# Redesigning an antibody Fv against an Advenella CsbD-like protein

The surface this antibody covers is a stretch of helices and connecting loops on a CsbD-like protein from Advenella, with acidic side chains lying beside aromatic and aliphatic ones. All structures and effects on binding here come from computer prediction, not from experiments at the bench.

Target sequence: MIIFKNKWKADAFKVILKERWINLSTDELTEIGGDPEKLMSILQFDYGYPRKAAEREVKSFWASYSAAHV

Starting Fv: VH: QVQLQESGPGLVKPSETLSLTCTVSGGDDDYFNYAVGWIRQPPGKGLEWIGSIDYSGSTYYNPSLKSRVTISVDTSKNQFSLKMNSMTAADTAVYYCARLRLRRIYGSGEVRPGSVRYWGQGTLVTVSS VL: QSALTQPPSVSGAPGQRVAISCTGSSAIIGNENYVHWYQQLPRTAPKLLIYGGDIRPSGVPDRFSGSQSGTSASLVITGLQPEDEADYFCQSNDSDTDSAVFGTGTKVTVL

Co-folded model of the target and the binder:
């Protein structure tokens, strides 16, 4: 779970999510925030990911983001 | 913020065709994630999905209404139209324009209607002679 | 069209818990189709309350929660308040017809 210090950092993270998953909606990006469980759930029902594929993709994304930005 | 506004006549004679238009405004660059659909509610009763269309022109119709319903889109005006033939008193209802989230099918890339994220205020259509 | 069945009404006193069931066939709920919930206050349009079985849109109080298992879904309201008096509808998709299907609706009364 990432907790953002300000709106600019939260908005920058939304851009990164959207670049990786172009079909995430603006509403969904706001509702995901920094919560990997919400991202995993939305990937399952809007992208149709099988649960294990969603888990792998979210875990990989979070590891890569954390290495590059925290 | 997305807004939906229905327009059209509030009174239709029996056997005539209902024609409603929905204008989508405040839209964002996410239009490809959504379809616009129509949902009706007879006074004091439940919700009935009529059908939807996305910006590519793909349509999904309630099988029980499909024979008399046509939904179309004019993407240049962000306008969506409903035509329903052969109106009867049983078709008296509030008609809602609605924006549905498209759900993708893993592997195939096909899309399906999902949740209704945004609703118009609704317009009452009365079928009476 | 395939039915999504809800109880016609439920009631509770302020502060209590109420639950609304939504049941359908496996083509509607149990086939990777997620249930969505709508609140309709008197004389207003419905509003998205829960999507994807359990996700609250921004602005929906956390006393509203959803769950889904098998061919059944449930909406739970805890800490019931007078403003929760409304009609509640579930919605899913019918995989056989690629159509949206609404439940029969439940009136929640706050005593």
């Amino acid at each position: 779970m990432i907790i953002f210090k300000n709106k600019w950092k939260a908005d920058a993270f939304k851009v990164i999510l959207k670049e990786r998953w172009i079909n995430l909606s603006t509403d969904e990006l706001t509702e995901i925030g920094g919560d990997p469980e919400k991202l995993m759930s939305i990937l399952q029902f809007d992208y149709g990911y099988p649960r294990k594929a969603a888990e792998r993709e979210v875990k990989s994304f979070w590891a890569s983001y954390s290495a590059a930005h925290v | 913020q997305v807004q939906l506004q229905e327009s059209g006549p509030g009174l239709v004679k029996p056997s005539e065709t209902l024609s409603l238009t929905c204008t989508v405004s405040g839209g964002d660059d996410d239009y490809f994630n959504y379809a616009v659909g129509w949902i009706r509610q007879p006074p004091g009763k439940g919700l009935e999905w009529i059908g939807s269309i996305d910006y590519s022109g793909s349509t999904y119709y309630n099988p029980s209404l499909k024979s008399r319903v046509t939904i179309s889109v004019d993407t240049s005006k962000n306008q969506f139209s409903l035509k329903m033939n052969s109106m009867t008193a049983a078709d008296t209802a509030v008609y809602y324009c609605a924006r549905l989230r498209l759900r993708r099918i893993y592997g195939s890339g096909e899309v399906r209607p999902g949740s209704v994220r945004y609703w118009g205020q609704g317009t009452l259509v009365t079928v009476s002679s | 069209q395939s039915a999504l069945t809800q109880p016609p009404s439920v009631s509770g006193a302020p502060g209590q818990r109420v639950a609304i069931s939504c049941t359908g066939s496996s083509a509607i709920i149990g086939n990777e189709n997620y249930v969505h919930w709508y609140q309709q206050l008197p004389r207003t349009a419905p509003k998205l309350l829960i999507y994807g079985g359990d996700i609250r849109p921004s602005g929906v109080p956390d006393r509203f929660s959803g769950s889904q298992s098998g061919t059944s879904a449930s909406l739970v309201i805890t800490g019931l308040q007078p403003e929760d008096e409304a009609d509640y509808f579930c919605q899913s998709n019918d995989s056989d017809t690629d159509s949206a299907v609404f439940g029969t609706g439940t009136k929640v009364t706050v005593l």

Numbering runs sequentially along each chain, not by an antibody scheme. Each round modifies the best design so far and is judged against it.

## Round 1: heavy-chain Tyr34Arg, light-chain Tyr51Asn

This pair is predicted to weaken the association greatly. Heavy-chain Tyr34 in CDR-H1 starts out against target Ser25, hydrogen-bonding to Asp27, while light-chain framework Tyr51 bonds to target Glu31 and rests on Phe45. The variant cannot be placed reliably, so we can only suspect that one or both tyrosines help seat the antibody.

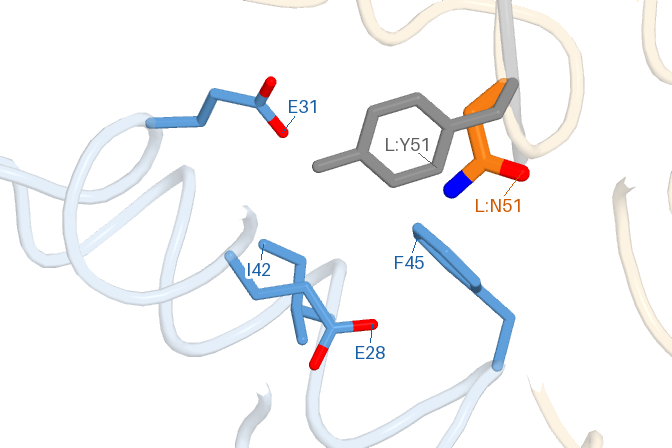
Light-chain Tyr51Asn, overlaid on the earlier pose near target Glu31 and Phe45, with the old side chain gray, the new one orange and target residues blue. These views use one predicted model apiece and draw its polar contacts as dashes; the text counts only contacts that most of the models share.

## Round 2: heavy-chain Arg104Leu, light-chain Ser58Gln

The modelled interface is likely as good as before, and the starting design stays. In CDR-H3, leucine loses contact with target Asn23 but keeps the backbone bond to Asp46. In CDR-L2, glutamine keeps the backbone bond to target Glu31 and adds packing on Thr30 and Glu31. Main-chain bonds can survive a side-chain swap, which may explain the tolerance.

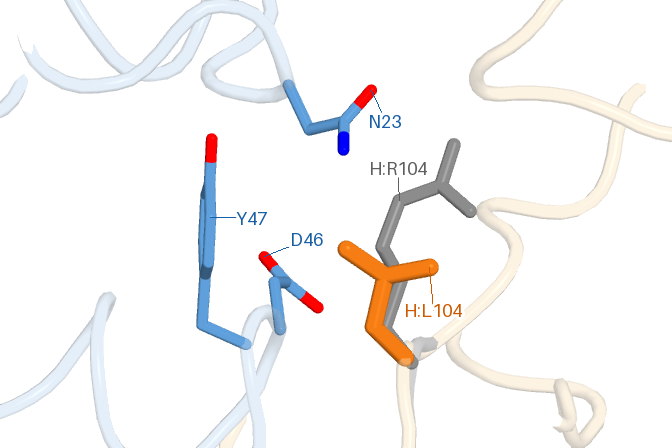
Heavy-chain Arg104Leu beside target Asn23, Asp46 and Tyr47.

## Round 3: heavy-chain Asn33Ser and Arg117Lys

These replacements strongly disfavor predicted binding. Ser33 in CDR-H1 trades packing on target Asn23 for a bond to its backbone. Arg117 in CDR-H3 forms salt bridges with both target Asp27 and Glu31, whereas lysine holds only Asp27, and heavy-chain Tyr34 loses its Asp27 bond. Arginine's broad guanidinium is plausibly better at spanning two carboxylates.

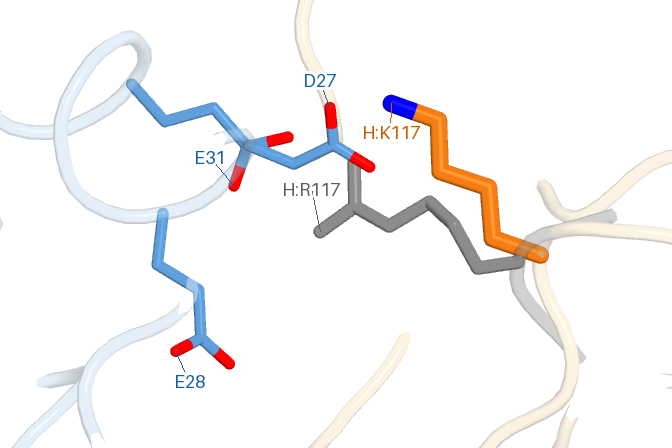
Heavy-chain Arg117Lys with target Asp27, Glu28 and Glu31.

## Round 4: heavy-chain Tyr106Leu, light-chain Tyr34Glu and Gly52Ser

The computed association is much weaker with these three. Leu106 in CDR-H3 still covers target Gly48 and Tyr49 but misses Pro50. Glu34 in CDR-L1 stays on target Phe45 but brings a negative charge near Asp46, probably a repulsion, while Ser52 in CDR-L2 only grazes the target. Heavy-chain Asp30 also loses its salt bridge to target Lys18.

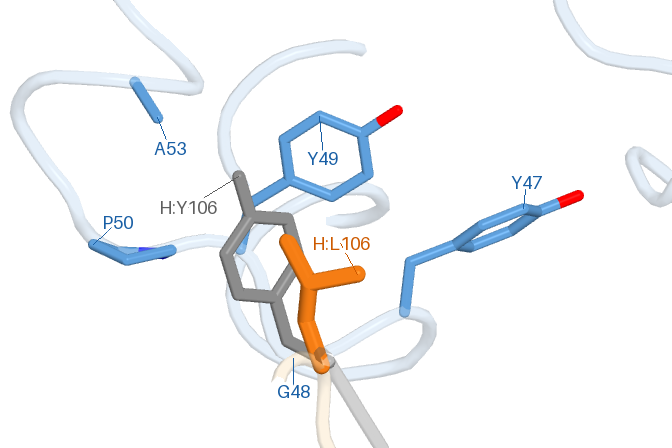
Heavy-chain Tyr106Leu near target Gly48, Tyr49 and Pro50.

## Round 5: heavy-chain Asn33Thr and Arg104His

The predicted interface likely improves, and both replacements carry forward. Thr33 lies against target Asn23 as asparagine did. His104 keeps the Asn23 contact and the Asp46 backbone bond, and exchanges packing on target Tyr47 for a backbone bond to Gly48. Heavy-chain Phe32 now reaches target Ile22. A closer fit to both loops may be responsible, though neither replacement can be credited alone.

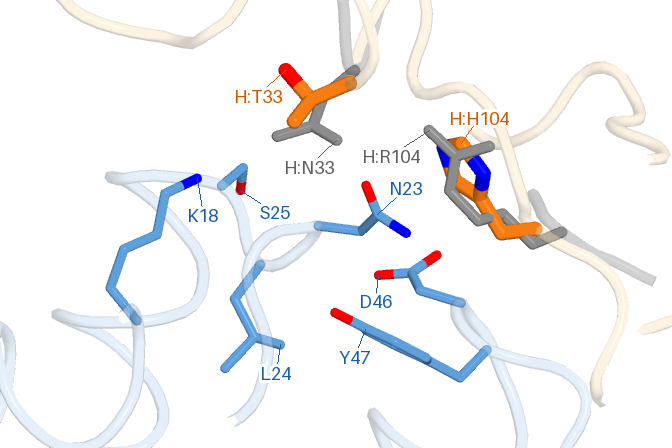
Heavy-chain Arg104His and Asn33Thr with target Asn23, Asp46 and Tyr47.

## Round 6: heavy-chain Arg103Glu, light-chain Tyr34Gln

Applied to the best design so far, this pair disfavors modelled binding. Arg103 in CDR-H3 bonds to the backbone of target Phe45 and lies against Phe45 and Asp46. Glutamate keeps only the Phe45 packing, and its charge seems ill suited to the acidic neighbor. Light-chain Gln34 loses target Gln44, and the pose shifts, pulling heavy-chain Thr33 and His104 off target Asn23.

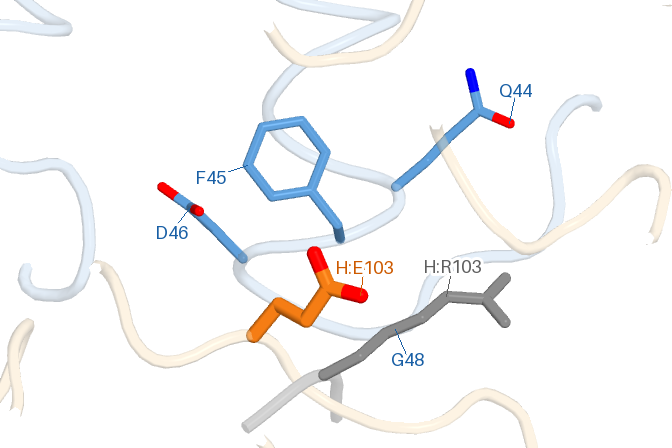
Heavy-chain Arg103Glu beside target Phe45 and Asp46.

## Round 7: light-chain Tyr51Phe and Gly52Pro

These are expected to weaken the association. Without the hydroxyl, residue 51 cannot bond to target Glu31, and it also leaves Glu28 and Phe45. Pro52 picks up Phe45, but light-chain Ser58 loses its own Glu31 bond. Both bonds to that glutamate are gone, a reasonable explanation, although proline may also distort the loop.

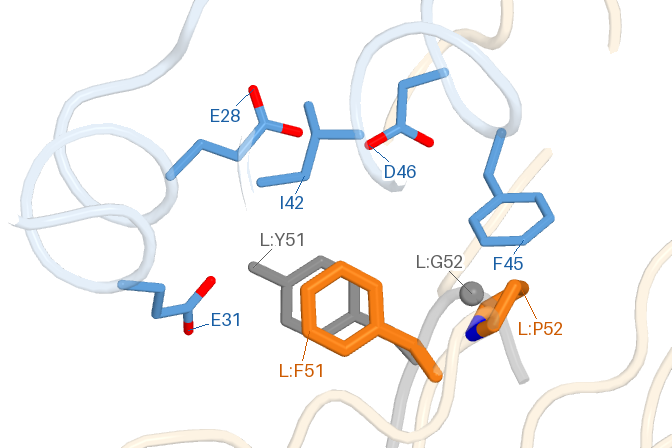
Light-chain Tyr51Phe and Gly52Pro near target Glu28, Glu31 and Phe45.

## Round 8: heavy-chain Tyr106Phe, light-chain Ile55Glu and Pro57Val

The modelled interface is likely far worse. Phe106 keeps the tyrosine's contacts, and Val57 in CDR-L2 just brushes target Glu31, as proline did. Glu55, also in CDR-L2, leaves target Ile42 for a salt bridge with Lys38, a bond to Ser41 and packing on Ser41 and Phe45. The contacts alone do not explain the drop, but desolvating a carboxylate beside hydrophobic residues could be costly.

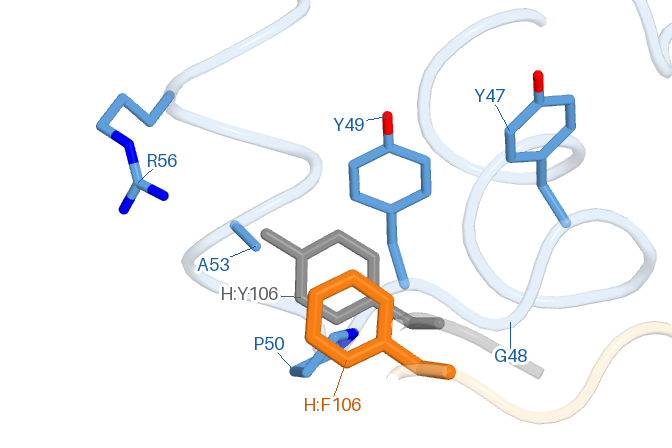
Heavy-chain Tyr106Phe with target Gly48, Tyr49 and Pro50.

## Round 9: heavy-chain Phe32Tyr and Tyr118Asp

This combination disfavors predicted binding. In CDR-H1, Phe32 rests on target Ile22 and Asn23, but tyrosine hardly reaches Asn23, and neighboring Thr33 loses it too. At the end of CDR-H3, Asp118 gives up the tyrosine's hydrogen bond to target Asp27. It is shorter and shares that residue's charge, so either site could account for the loss.

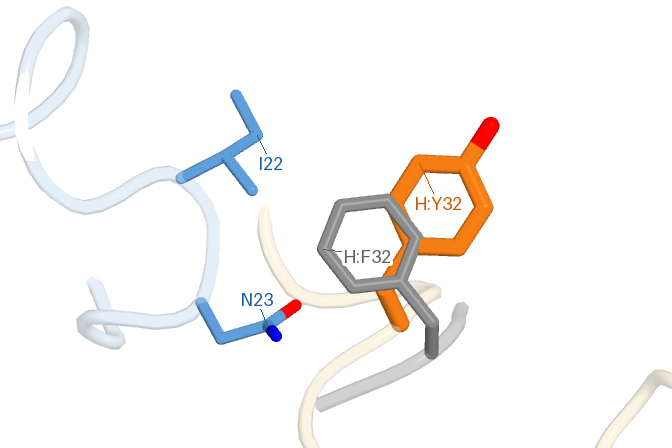
Heavy-chain Phe32Tyr beside target Ile22 and Asn23.

## Round 10: heavy-chain Phe32Asp, Thr33Leu and His104Tyr

The association is computed to weaken. Asp32, a poor partner for an isoleucine, loses target Ile22 and Asn23. Leu33 adds target Ser25 to its Asn23 contact, while Tyr104 keeps the backbone bond to target Asp46 but not to Gly48. The salt bridge from heavy-chain Asp30 to target Lys18 also goes, so several losses may add up.

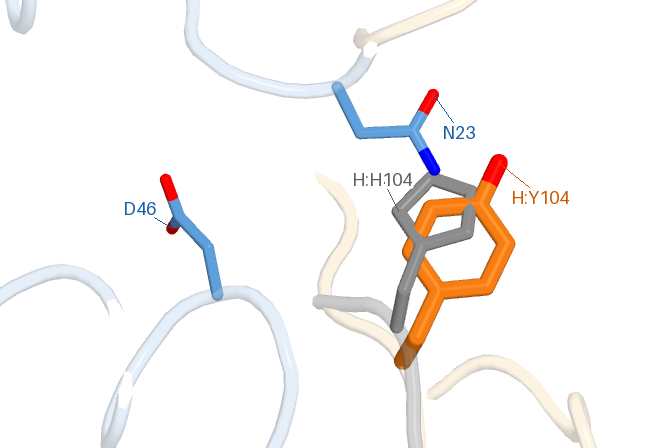
Heavy-chain His104Tyr with target Asn23 and Asp46.

## Round 11: heavy-chain Arg103Lys and Arg117Lys

The predicted interface is likely much poorer than that of the best design so far. No dependable pose emerges to show what becomes of the arginines' contacts, with target Phe45 and Asp46 for one and Asp27 and Glu31 for the other. Both charges are preserved, which suggests that guanidinium shape matters at one site or both.

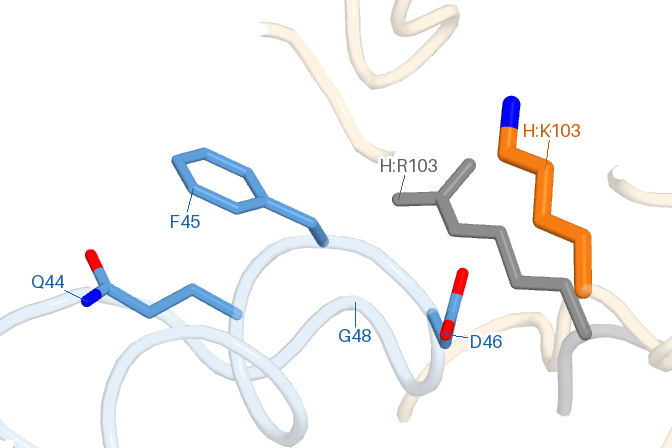
Heavy-chain Arg103Lys near target Phe45 and Asp46.

## Round 12: heavy-chain Arg117Lys, light-chain Pro57Asn

This pair heavily disfavors modelled binding, and the pose is again uncertain. Light-chain Pro57 only skims target Glu31, so suspicion falls on losing the arginine that bridges Asp27 and Glu31. Still, removing a proline could loosen CDR-L2.

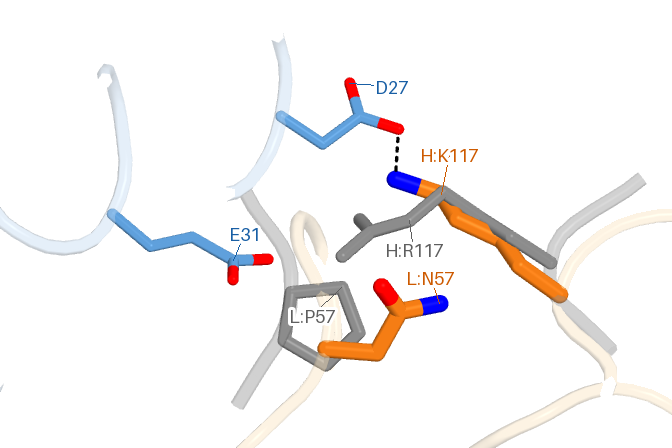
Heavy-chain Arg117Lys and light-chain Pro57Asn with target Asp27 and Glu31.

## Round 13: heavy-chain Asp30Ala, Arg117Ile and Tyr118Trp

These three are predicted to weaken the association severely, with no trustworthy placement. Alanine in CDR-H1 cannot form a salt bridge with target Lys18, nor isoleucine with Asp27 and Glu31, and tryptophan lacks the hydroxyl that bonds to Asp27. Stripping so many polar partners from a charged surface is the probable cause.

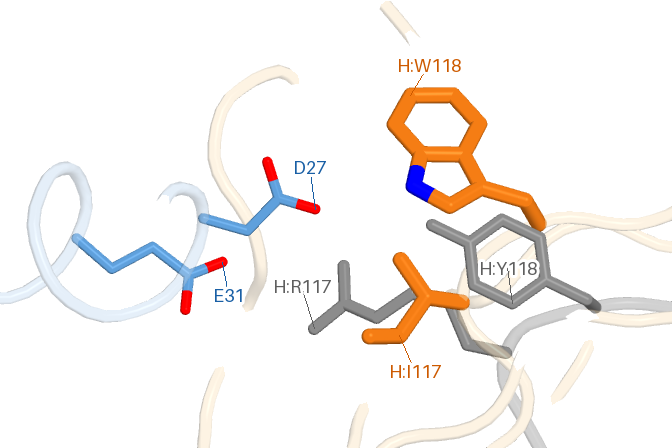
Heavy-chain Arg117Ile and Tyr118Trp beside target Asp27 and Glu31.

## Round 14: heavy-chain Arg103Thr, light-chain Ser58Arg

The computed interface is likely far worse. Thr103 touches target Asp46 but loses both the packing on Phe45 and the bond to its backbone, presumably for lack of reach. Light-chain Arg58 keeps the backbone bond to target Glu31 and touches Thr30, without forming a salt bridge to compensate.

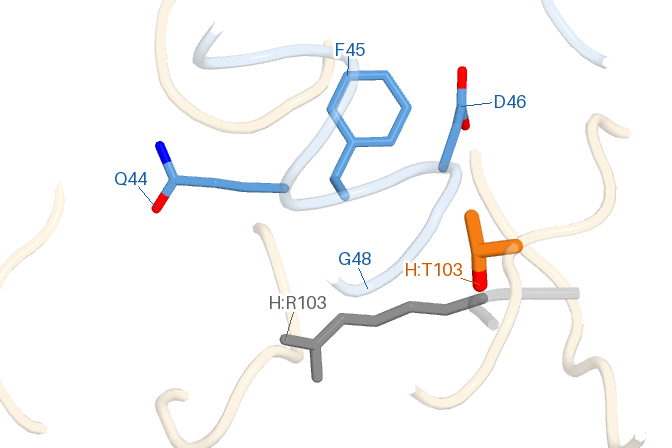
Heavy-chain Arg103Thr near target Phe45 and Asp46.

## Round 15: heavy-chain Arg101Lys, light-chain Tyr34Asn

This pair favors predicted binding and is carried forward. In CDR-H3, Lys101 gives up the salt bridge to target Glu28 but keeps those ties arginine had to Asp46 and the Asn23 backbone. It adds a second Asn23 bond and packs against Asn23 and Ser25, while heavy-chain Leu102 gains a backbone bond to Asn23. Light-chain Asn34 largely withdraws from target Gln44 and Phe45, and heavy-chain Arg103 loses its Phe45 bond. The slimmer lysine may let CDR-H3 settle closer to the Asn23 loop.

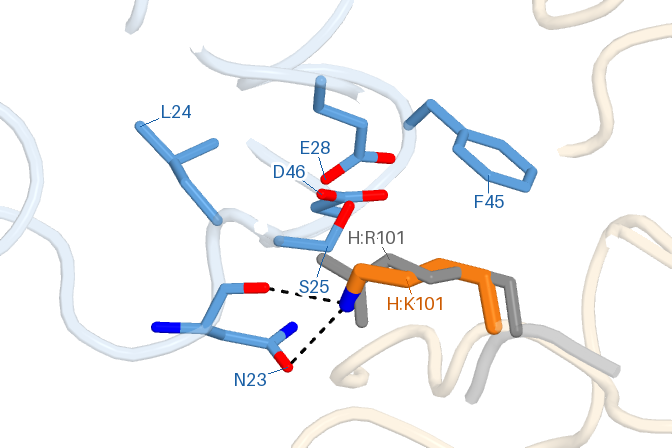
Heavy-chain Arg101Lys among target Asn23, Ser25, Glu28 and Asp46.

## Round 16: heavy-chain Phe32Leu, Thr33Ser and Arg103Lys

Relative to the best design so far, the modelled association weakens. Leu32 loses target Ile22, Ser33 swaps packing on target Asn23 for a bond to its backbone, and Lys103 keeps target Phe45 but loses Asp46. Each side chain is smaller, so reduced packing is a fair guess.

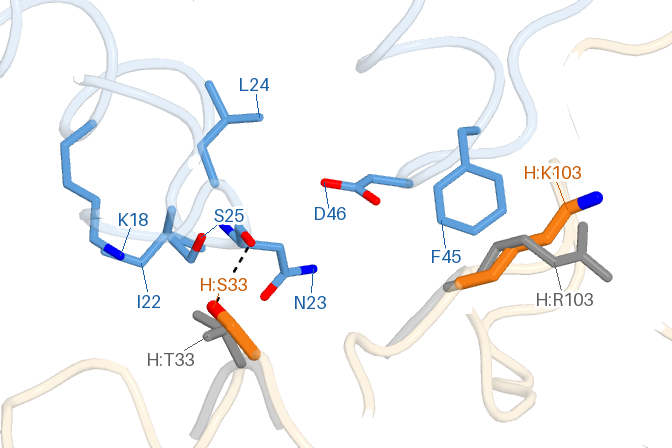
Heavy-chain Thr33Ser and Arg103Lys with target Asn23, Phe45 and Asp46.

## Round 17: heavy-chain Gly109Pro, light-chain Asn34Tyr

The predicted interface is likely equivalent, and neither replacement is kept. Residue 109 in CDR-H3 has no lasting target contact as glycine or proline. Light-chain Tyr34 regains target Gln44 and Phe45, and heavy-chain Arg103 recovers its Phe45 bond, without evident benefit. This points to Lys101 as the source of the round 15 gain, unless the proline masks an effect.

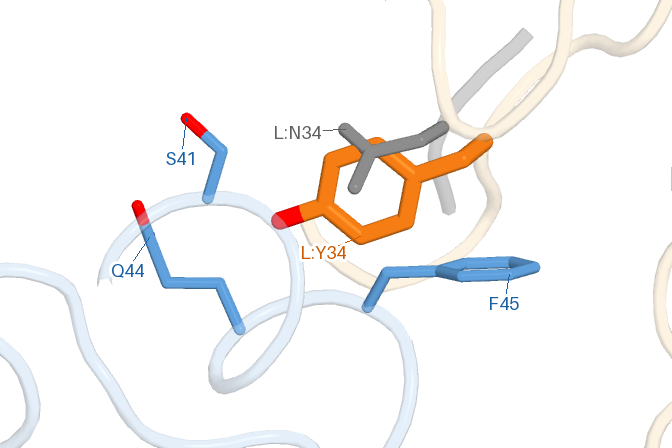
Light-chain Asn34Tyr beside target Gln44 and Phe45.

## Round 18: heavy-chain Asp30Glu, Pro113Leu and Ser115Met

Together these favor computed binding, and all are kept. Glu30 retains the salt bridge to target Lys18 but drops aspartate's contacts with Ser25 and Thr26. In CDR-H3, residue 113 stays clear of the target, while Met115 packs against target Phe45, which serine scarcely reached. Heavy-chain Arg103 regains its Phe45 bond, and Tyr106 gains a backbone bond to target Tyr47. Methionine's flexible, nonpolar chain suits an aromatic face, but its contribution is not isolated.

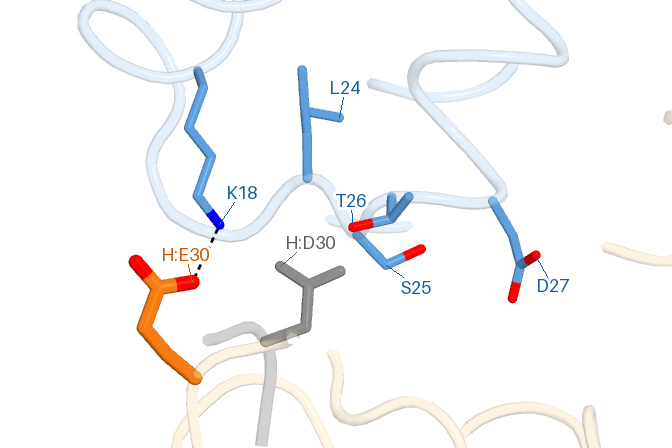
Heavy-chain Asp30Glu near target Lys18, Ser25 and Thr26.

## The final design and what the target wants

The round 18 design is the best overall, with a confidently modelled interface and far better predicted binding than the start. It carries heavy-chain Asp30Glu, Asn33Thr, Arg101Lys, Arg104His, Pro113Leu and Ser115Met, plus light-chain Tyr34Asn.

Final Fv: VH: QVQLQESGPGLVKPSETLSLTCTVSGGDDEYFTYAVGWIRQPPGKGLEWIGSIDYSGSTYYNPSLKSRVTISVDTSKNQFSLKMNSMTAADTAVYYCARLKLRHIYGSGEVRLGMVRYWGQGTLVTVSS VL: QSALTQPPSVSGAPGQRVAISCTGSSAIIGNENNVHWYQQLPRTAPKLLIYGGDIRPSGVPDRFSGSQSGTSASLVITGLQPEDEADYFCQSNDSDTDSAVFGTGTKVTVL

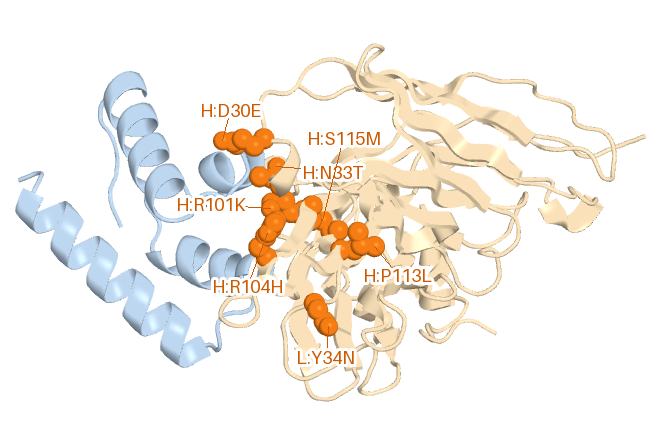
The final complex, with the target pale blue, the binder pale orange and side chains that differ from the start as orange spheres.

Since replacements always came in groups, preferences at single positions are inferences. At target Asp27 and Glu31, the predictions favor heavy-chain Arg117 spanning both acids, supported by tyrosine hydroxyls from heavy-chain 118 and light-chain 51. Every variant lacking that arginine fares far worse, even with lysine.

Around target Phe45 and Asp46, they favor long side chains: heavy-chain Lys101 for the salt bridge and the Asn23 loop, Arg103 for packing and a backbone bond, and Met115 against the ring. Heavy-chain 104 works largely through its backbone, with histidine in the best design. Heavy-chain Phe32 and Thr33 cover target Ile22 and Asn23, an acid at heavy-chain 30 meets Lys18, and heavy-chain Tyr106 and light-chain Ile55 cover Tyr49 and Ile42, respectively.

The predictions argue against new carboxylates near the target's acids or its Ile42 and Phe45 patch, against replacing Phe32, Arg103 or Arg117, and against treating arginine and lysine as interchangeable.